# Designing a minibinder for an Eggerthellaceae response regulator

The target is a response regulator transcription factor from Eggerthellaceae.

Target sequence: MKYGWGTVLPGEGGLEAGDLAGIVRFVATERAVTQRETEVMLLLAQGKTRRAICEELTVSPDTVKTHVRAIYRKLDVHSQQELIDRIVAEREHLVDDGDDIALG

Starting binder: SLRRLLRELERFLRRLQRAYRRGDERAYMEALSELMRVVRRSKREFPAVRQALSIFEDGVEEGAPPGSIIIFAKLLIREVRLVIREMEQ

Modelled complex:
């Protein structure tokens, strides 16, 4: 796949697929979120319901509940919307961190 | 040392950013290629930051857009700084 030099529009939208997974994984590493929890965290950040997560990962509702509780504690958030807001804020901070990355 | 790694990462970040802003694909790919050599070597040398280096490497190998790679480089640098701070306590 070619690089998106001419297809990336400045300031459009929130999280793109290319940004989301990487940002989630770096934040997870910083907060000692486990690899299994990170899989759940990624789906939560995409806005997936807990039912959808159970289906995609082939895990029980109790397992998802346990992972979500751990993720929220480790990130000090209290809802899926707060988690999403945290990831969006991480991206916006990194984009705004200087003139040299204004195009990215 | 991790401080030397940090300085190299910061230098490559500035090269990537400059090339990206100018639309200079050749300069960008050259800087990225050199950065990837450093990342791969550093995974073996620095266990404390190996996971962050692996996340960066995976992002590049999965074909992340050039702007996303710059974001990932900043996140990698942030993690290296945190590790250095923890080791100096």
């Amino acid at each position: 796949m070619k690089y998106g030099w001419g297809t990336v529009l400045p300031g459009e939208g929130g999280l793109e697929a290319g940004d989301l997974a990487g940002i989630v994984r770096f934040v997870a590493t910083e907060r000692a979120v486990t690899q299994r929890e990170t899989e759940v965290m990624l789906l939560l950040a995409q806005g997936k319901t807990r039912r959808a997560i159970c289906e995609e990962l082939t895990v029980s509702p109790d397992t998802v509940k346990t992972h979500v509780r751990a993720i929220y504690r480790k990130l000090d958030v209290h809802s899926q919307q707060e988690l999403i807001d945290r990831i969006v804020a991480e991206r916006e901070h990194l984009v705004d961190d200087g003139d040299d990355i204004a195009l990215g | 040392s991790l401080r030397r790694l940090l300085r190299e990462l910061e230098r490559f970040l500035r090269r990537l950013q400059r090339a990206y802003r100018r639309g200079d694909e050749r300069a960008y790919m050259e800087a990225l290629s050199e950065l990837m050599r450093v990342v791969r070597r550093s995974k073996r040398e620095f266990p404390a930051v190996r996971q962050a280096l692996s996340i960066f490497e995976d992002g590049v190998e999965e074909g992340a857009p050039p702007g996303s790679i710059i974001i990932f480089a900043k996140l990698l640098i942030r993690e290296v700084r945190l590790v250095i701070r923890e080791m100096e306590q």

All structures and binding effects here are model predictions, so experiments might show something different.

## The tryptophan patch and the central face

Problem: How does Glu25→Arg, in binder helix 2, compare with the starting baseline?

Solution: It is a predicted loss. The glutamate rests against target Trp5, whereas the arginine finds no lasting partner. Losing that packing probably explains the result.

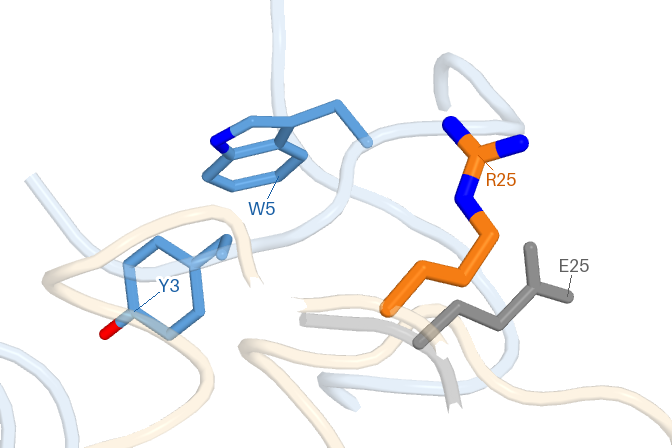
Binder Glu25→Arg near target Tyr3 and Trp5, with the old side chain gray, the new one orange and target residues blue. Throughout, dashed lines are the polar contacts of just the one model drawn; the text counts only contacts that most of the models share.

Problem: What follows from Phe56→Arg/Leu75→Gly, in binder helices 3 and 4?

Solution: The calculation strongly disfavors the pair and cannot place the binder reliably. Binder Leu75 normally nestles against target Ile23, Phe26 and Leu94, while binder Phe56 only grazes Phe26. Glycine removes a hydrophobic side chain and tends to weaken helices, and arginine brings charge near a nonpolar surface. Either could be responsible.

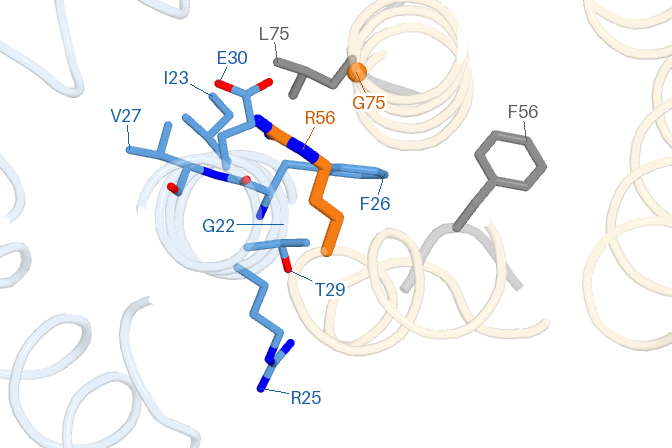
Binder Phe56→Arg/Leu75→Gly, overlaid on the baseline pose, near target Ile23, Phe26 and Glu30.

Problem: What does adding a hydroxyl through Phe72→Tyr do in binder helix 4?

Solution: It is expected to reduce affinity. Phenylalanine lies against target Asp19, Gly22 and Phe26. Tyrosine keeps the last two and hydrogen-bonds to the backbone of target Gly18, but the binder shifts. The new bond apparently does not repay the disturbed fit.

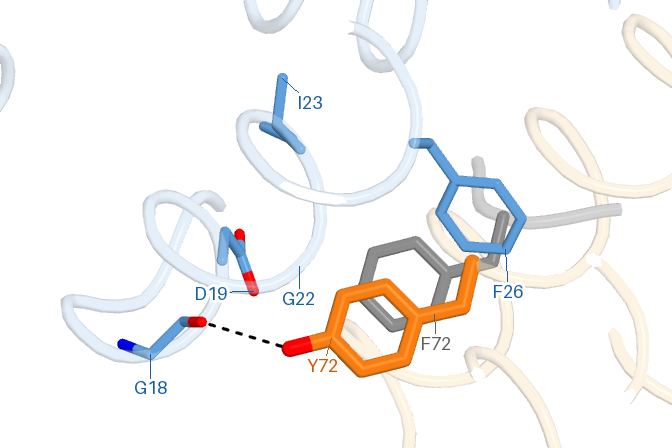
Binder Phe72→Tyr beside target Gly18, Asp19, Gly22 and Phe26.

## The acidic edge

Problem: How does the design with Arg78→Val, further along binder helix 4, fare?

Solution: It is a much poorer predicted binder, with no dependable pose. The arginine forms salt bridges with target Glu30 and Glu90. Short, uncharged valine can form neither, which suggests that these bridges anchor the binder.

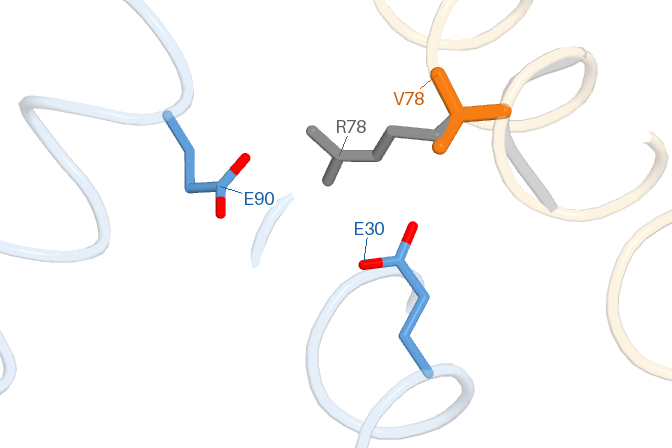
Binder Arg78→Val, overlaid on the baseline pose, with target Glu30 and Glu90.

Problem: What about Ala64→Gly/Glu79→Asp, in a binder loop and helix 4?

Solution: The predicted loss is large, and the binder's placement becomes uncertain. Binder Ala64 has no stable target contact, and binder Glu79 sits near the like charge of target Glu30. Aspartate retains that charge, and both new residues favor helices less than the old ones, so the binder's own structure may suffer.

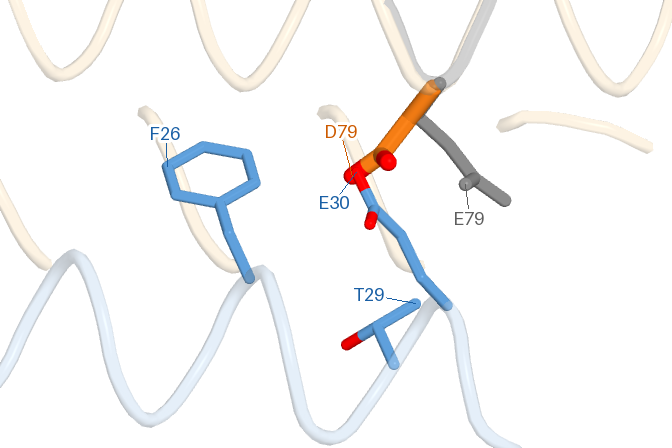
Binder Glu79→Asp, overlaid on the baseline pose, near target Phe26, Thr29 and Glu30.

## Around the start of helix 4

Problem: What is the effect of Ile69→Ala in binder helix 4?

Solution: By the model, this design is less likely to bind. Neither side chain holds a contact with the target, though the binder moves and its Ser68 gains packing against target Asp19. The contacts do not explain the loss.

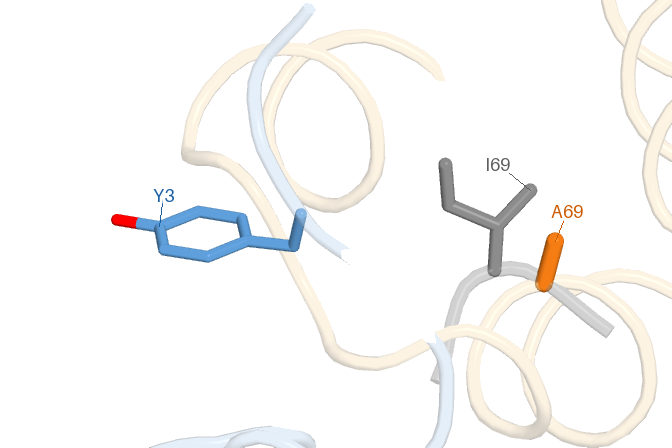
Binder Ile69→Ala with target Tyr3.

Problem: How does Gln17→Glu/Ile71→Leu, in binder helices 1 and 4, compare?

Solution: The calculation disfavors it. Binder position 17 merely trades a faint touch on target Ile101 for one on Gly98. At position 71, leucine keeps target Leu94 but exchanges Ile23 and Val95 for Asp19. Reduced hydrophobic packing is a plausible cause, although this design cannot separate the changes.

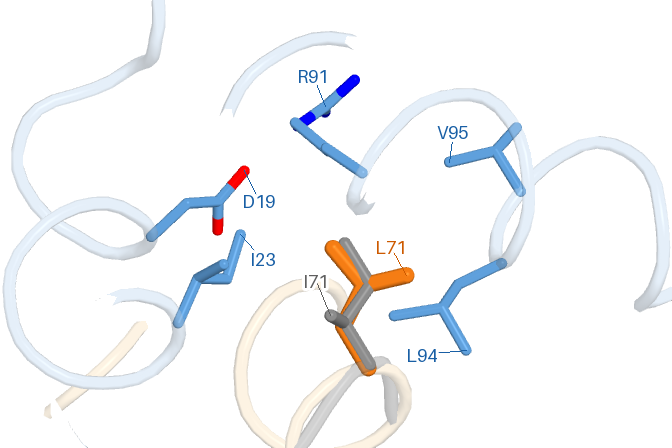
Binder Ile71→Leu among target Asp19, Ile23, Leu94 and Val95.

Problem: What happens with Tyr28→Arg/Pro66→Leu, in binder helices 2 and 4?

Solution: Affinity is expected to fall sharply, and no trustworthy pose emerges. Both original rings press against target Trp5. Aromatic and proline rings suit tryptophan's flat face, so replacing them together may dismantle its pocket.

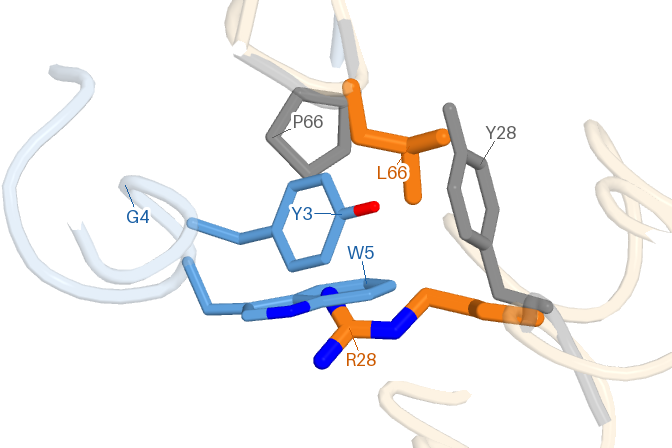
Binder Tyr28→Arg/Pro66→Leu, overlaid on the baseline pose, with target Tyr3, Gly4 and Trp5.

## Helices 3 and 4 along the target helix

Problem: Where does Glu62→Met, in binder helix 3, leave the design?

Solution: It brings a predicted gain and becomes the baseline. The glutamate only brushes target Arg25, and methionine makes no persistent contact. The binder repositions, but no direct interaction accounts for the improvement.

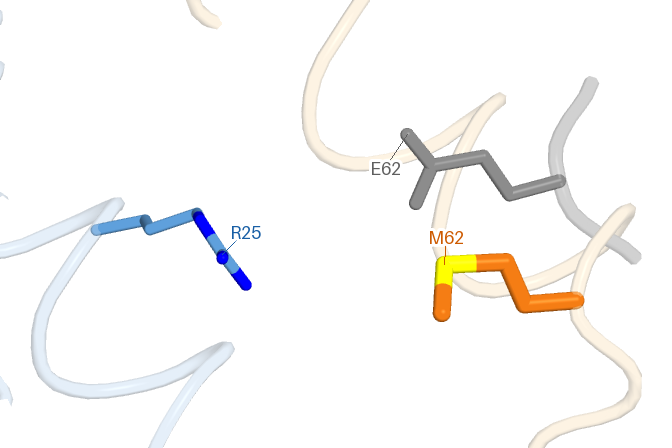
Binder Glu62→Met near target Arg25.

Problem: With binder Met62 in place, what does Ile71→Leu do alone?

Solution: The result is a poorer predicted binder. Isoleucine reaches target Ile23 and Leu94 in this baseline, while leucine retains only Leu94. The two are equal in size, so the site seems sensitive to where the side chain branches.

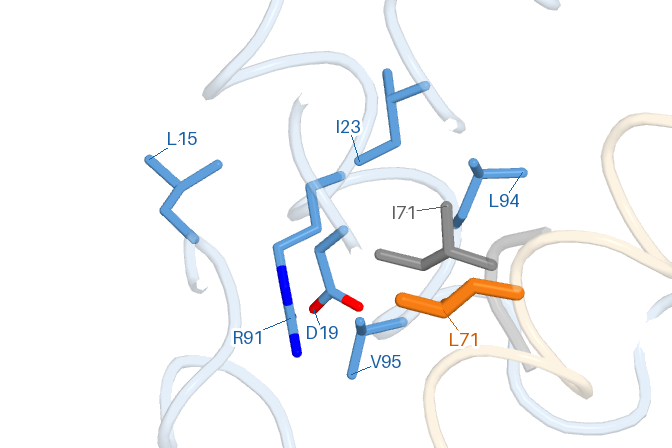
Binder Ile71→Leu with target Ile23, Arg91, Leu94 and Val95.

Problem: How does Ala64→Ile/Glu79→Val, in the binder's loop and helix 4, fare?

Solution: The calculation favors it, and both changes join the baseline. Isoleucine reaches target Gly18, where alanine had no partner. Valine keeps the packing against target Glu30 without the like charge. Meanwhile, binder Ile55 gains target Gly22, and binder Ile71 loses target Ile23. Added packing, relieved repulsion or both could explain the gain.

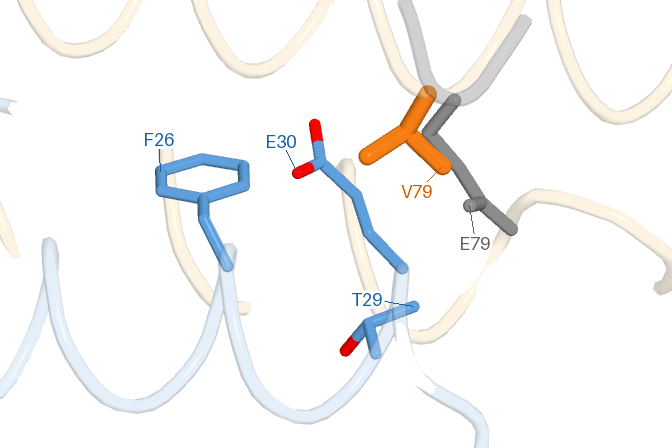
Binder Glu79→Val beside target Phe26, Thr29 and Glu30.

Problem: What comes of Arg21→Lys/Ile55→Phe, in binder helices 1 and 3?

Solution: The model finds binding far less likely and settles on no reliable arrangement. Binder Arg21 only skims target Gly98, but binder Ile55 fits against target Gly22, Arg25 and Phe26. A phenyl ring may crowd that surface, though the lysine could also contribute.

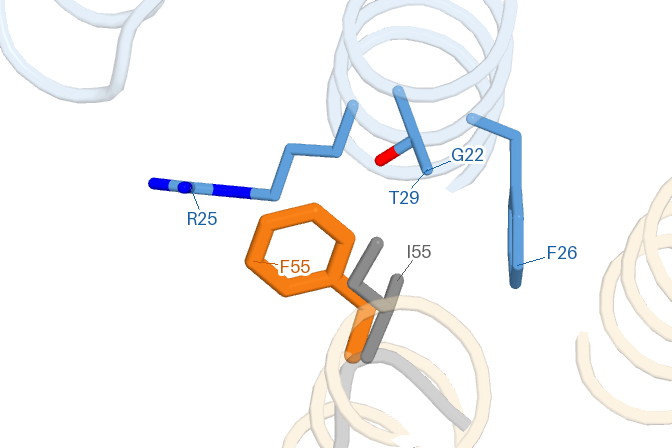
Binder Ile55→Phe, overlaid on the baseline pose, near target Gly22, Arg25 and Phe26.

## The target's aromatic side chains

Problem: What does Glu25→Arg, in binder helix 2, do on the current baseline?

Solution: Here it is expected to enhance affinity, and it is carried forward. This time arginine keeps the packing against target Trp5, the pose adjusts, and binder Ile71 regains target Ile23. Arginine can lie favorably against an aromatic ring, and the intervening changes may allow a contact that it misses in the starting design.

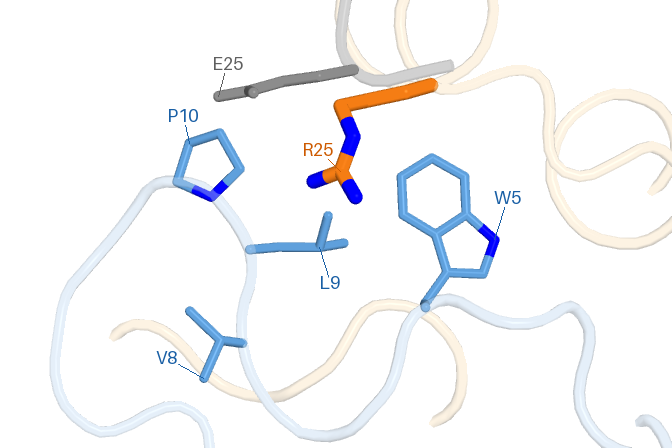
Binder Glu25→Arg with target Trp5, Val8, Leu9 and Pro10.

Problem: How does Phe56→Val/Leu75→Phe, in binder helices 3 and 4, compare?

Solution: It gives a large predicted loss. Binder position 56 still just grazes target Phe26, while binder Phe75 keeps leucine's partners and adds target Glu90. In the shifted pose, binder Gln51 hydrogen-bonds to target Thr29 and binder Asp58 pairs with target Arg25. However, binder Ser68 and Ile71 lose their packing against target Asp19 and Ile23, respectively. New polar contacts seem not to compensate for a disturbed center.

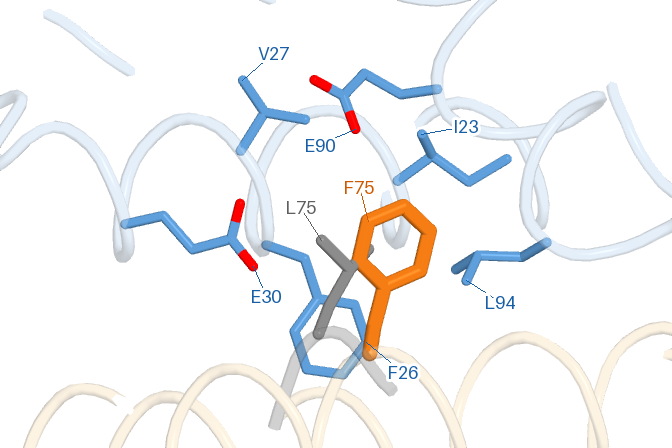
Binder Leu75→Phe among target Ile23, Phe26, Glu90 and Leu94.

Problem: What is the effect of Phe72→Leu in binder helix 4?

Solution: This change is disfavored by the calculation. Leucine holds target Gly22 and Phe26 but loses Asp19. As the binder moves, its Asp58 forms a salt bridge with target Arg25 and its Val79 meets target Phe26. Tyrosine also gives up Asp19, suggesting that phenylalanine spans this surface better than either replacement.

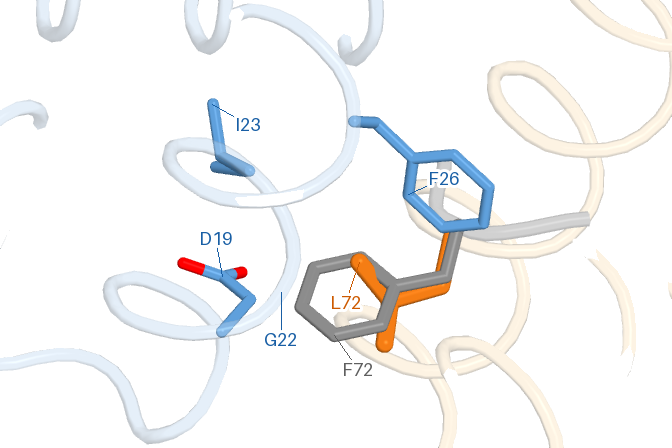
Binder Phe72→Leu beside target Asp19, Gly22, Ile23 and Phe26.

## The target's C-terminal region

Problem: What does Gln17→Glu do on its own in binder helix 1?

Solution: Expected affinity drops. In this baseline, glutamine hydrogen-bonds to target Asp96. Glutamate loses that contact, and the pose shifts. Its charged side chain cannot donate a hydrogen bond and is probably repelled by this acidic stretch.

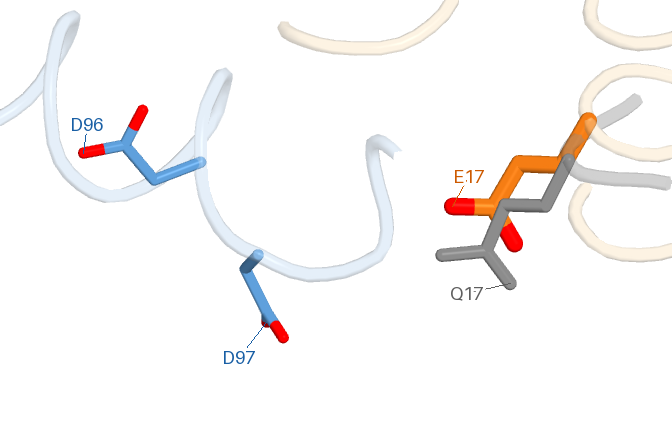
Binder Gln17→Glu near target Asp96 and Asp97.

Problem: How does Lys74→Arg, in binder helix 4, fare?

Solution: It makes a poorer predicted binder. Lysine lies along target Leu94 and hydrogen-bonds to its backbone, whereas arginine only brushes target His93, Leu94 and Asp97. The binder shifts, bringing its Arg78 near the like charge of target Arg86 and taking its Val79 off target Glu30. Geometry appears to matter here even when charge is preserved.

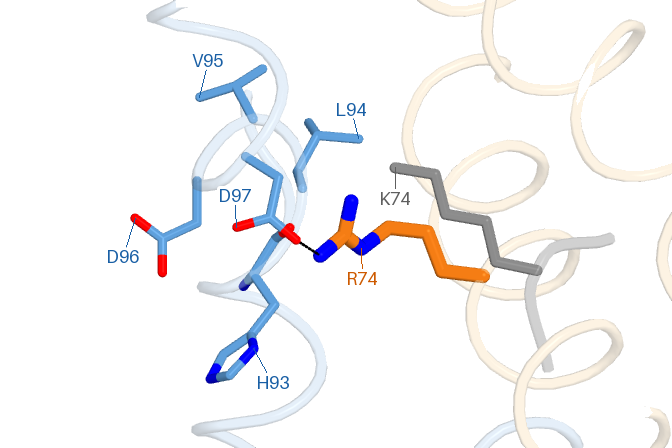
Binder Lys74→Arg with target His93, Leu94 and Asp97.

## The flanks of the interface

Problem: What follows from Ile55→Trp in binder helix 3?

Solution: The calculation heavily disfavors it and yields no convincing pose. Isoleucine sits against target Gly22, Arg25 and Phe26. Together with the earlier design containing Phe55, this suggests too little room for an aromatic ring.

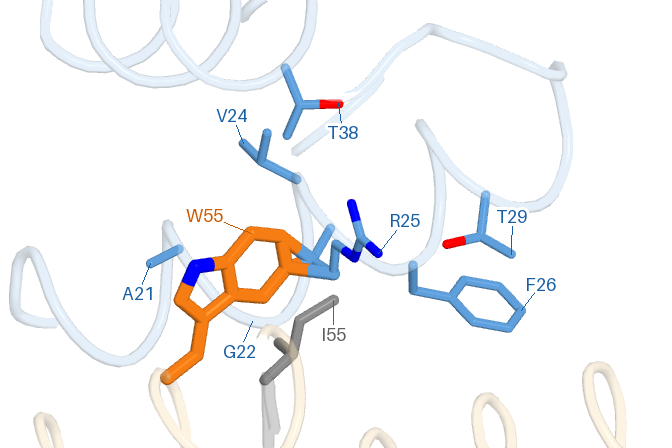
Binder Ile55→Trp, overlaid on the baseline pose, near target Gly22, Arg25, Phe26 and Thr29.

Problem: What about Arg22→Phe/Arg25→Gln, in binder helices 1 and 2?

Solution: The pair is a predicted loss, so the baseline stands. Binder position 22 has no lasting contact either way, and glutamine still rests on target Trp5. The binder moves, and its Gln17 gains a hydrogen bond to the backbone of target Gly98. These contacts offer no clear explanation, though removing positive charges may weaken attraction to an acidic target.

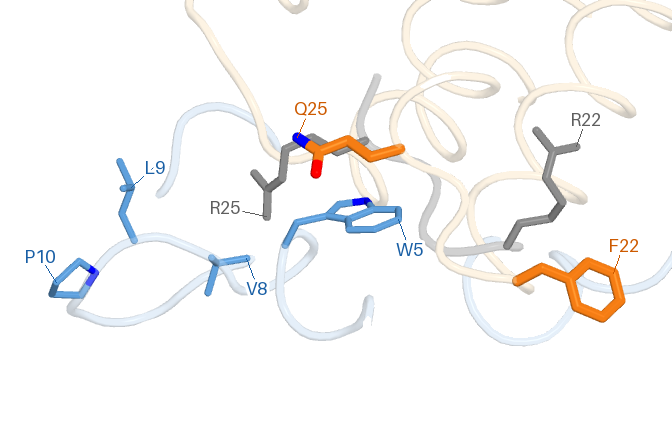
Binder Arg22→Phe/Arg25→Gln with target Trp5, Val8, Leu9 and Pro10.

## What this target wants from a binder

The best design carries Glu25→Arg/Glu62→Met/Ala64→Ile/Glu79→Val and is a far better predicted binder than the start.

Final binder: SLRRLLRELERFLRRLQRAYRRGDRRAYMEALSELMRVVRRSKREFPAVRQALSIFEDGVEMGIPPGSIIIFAKLLIRVVRLVIREMEQ

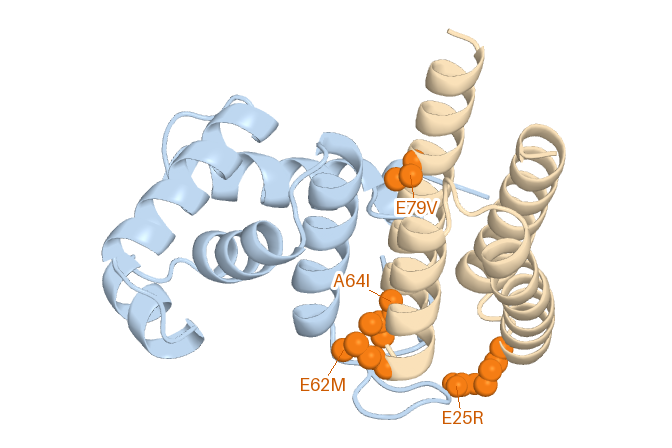
The final complex, with the target pale blue, the binder pale orange and side chains that differ from the start as orange spheres.

The predictions favor a closely fitted hydrophobic center. Binder Ile71, Phe72, Leu75 and Leu76 cover the target surface formed by Gly22, Ile23, Phe26 and Leu94, with the compact binder Ile55 alongside. Shape appears to count: isoleucine is preferred to leucine at position 71, and phenylalanine to tyrosine or leucine at 72.

Around that center, they favor partners for the target's acids. Binder Arg78 bridges target Glu30 and Glu90, binder Gln17 and Arg21 engage target Asp96, and binder Ser68 hydrogen-bonds to target Asp19. Binder Lys74 adds a bond to the backbone of target Leu94. Uncharged binder Val79 beside target Glu30 is favored together with binder Ile64, while the benefit of binder Met62 remains unexplained. Target Trp5 is held by binder Tyr20, Tyr28, Pro66 and Arg25, though that arginine helps only in the later setting.

The predictions argue against aromatic bulk at binder position 55, an acid at 17, arginine at 74 and removing the charge at 78. Designs that replace binder Leu75, or Tyr28 and Pro66, also fare badly, although that evidence comes only from paired changes.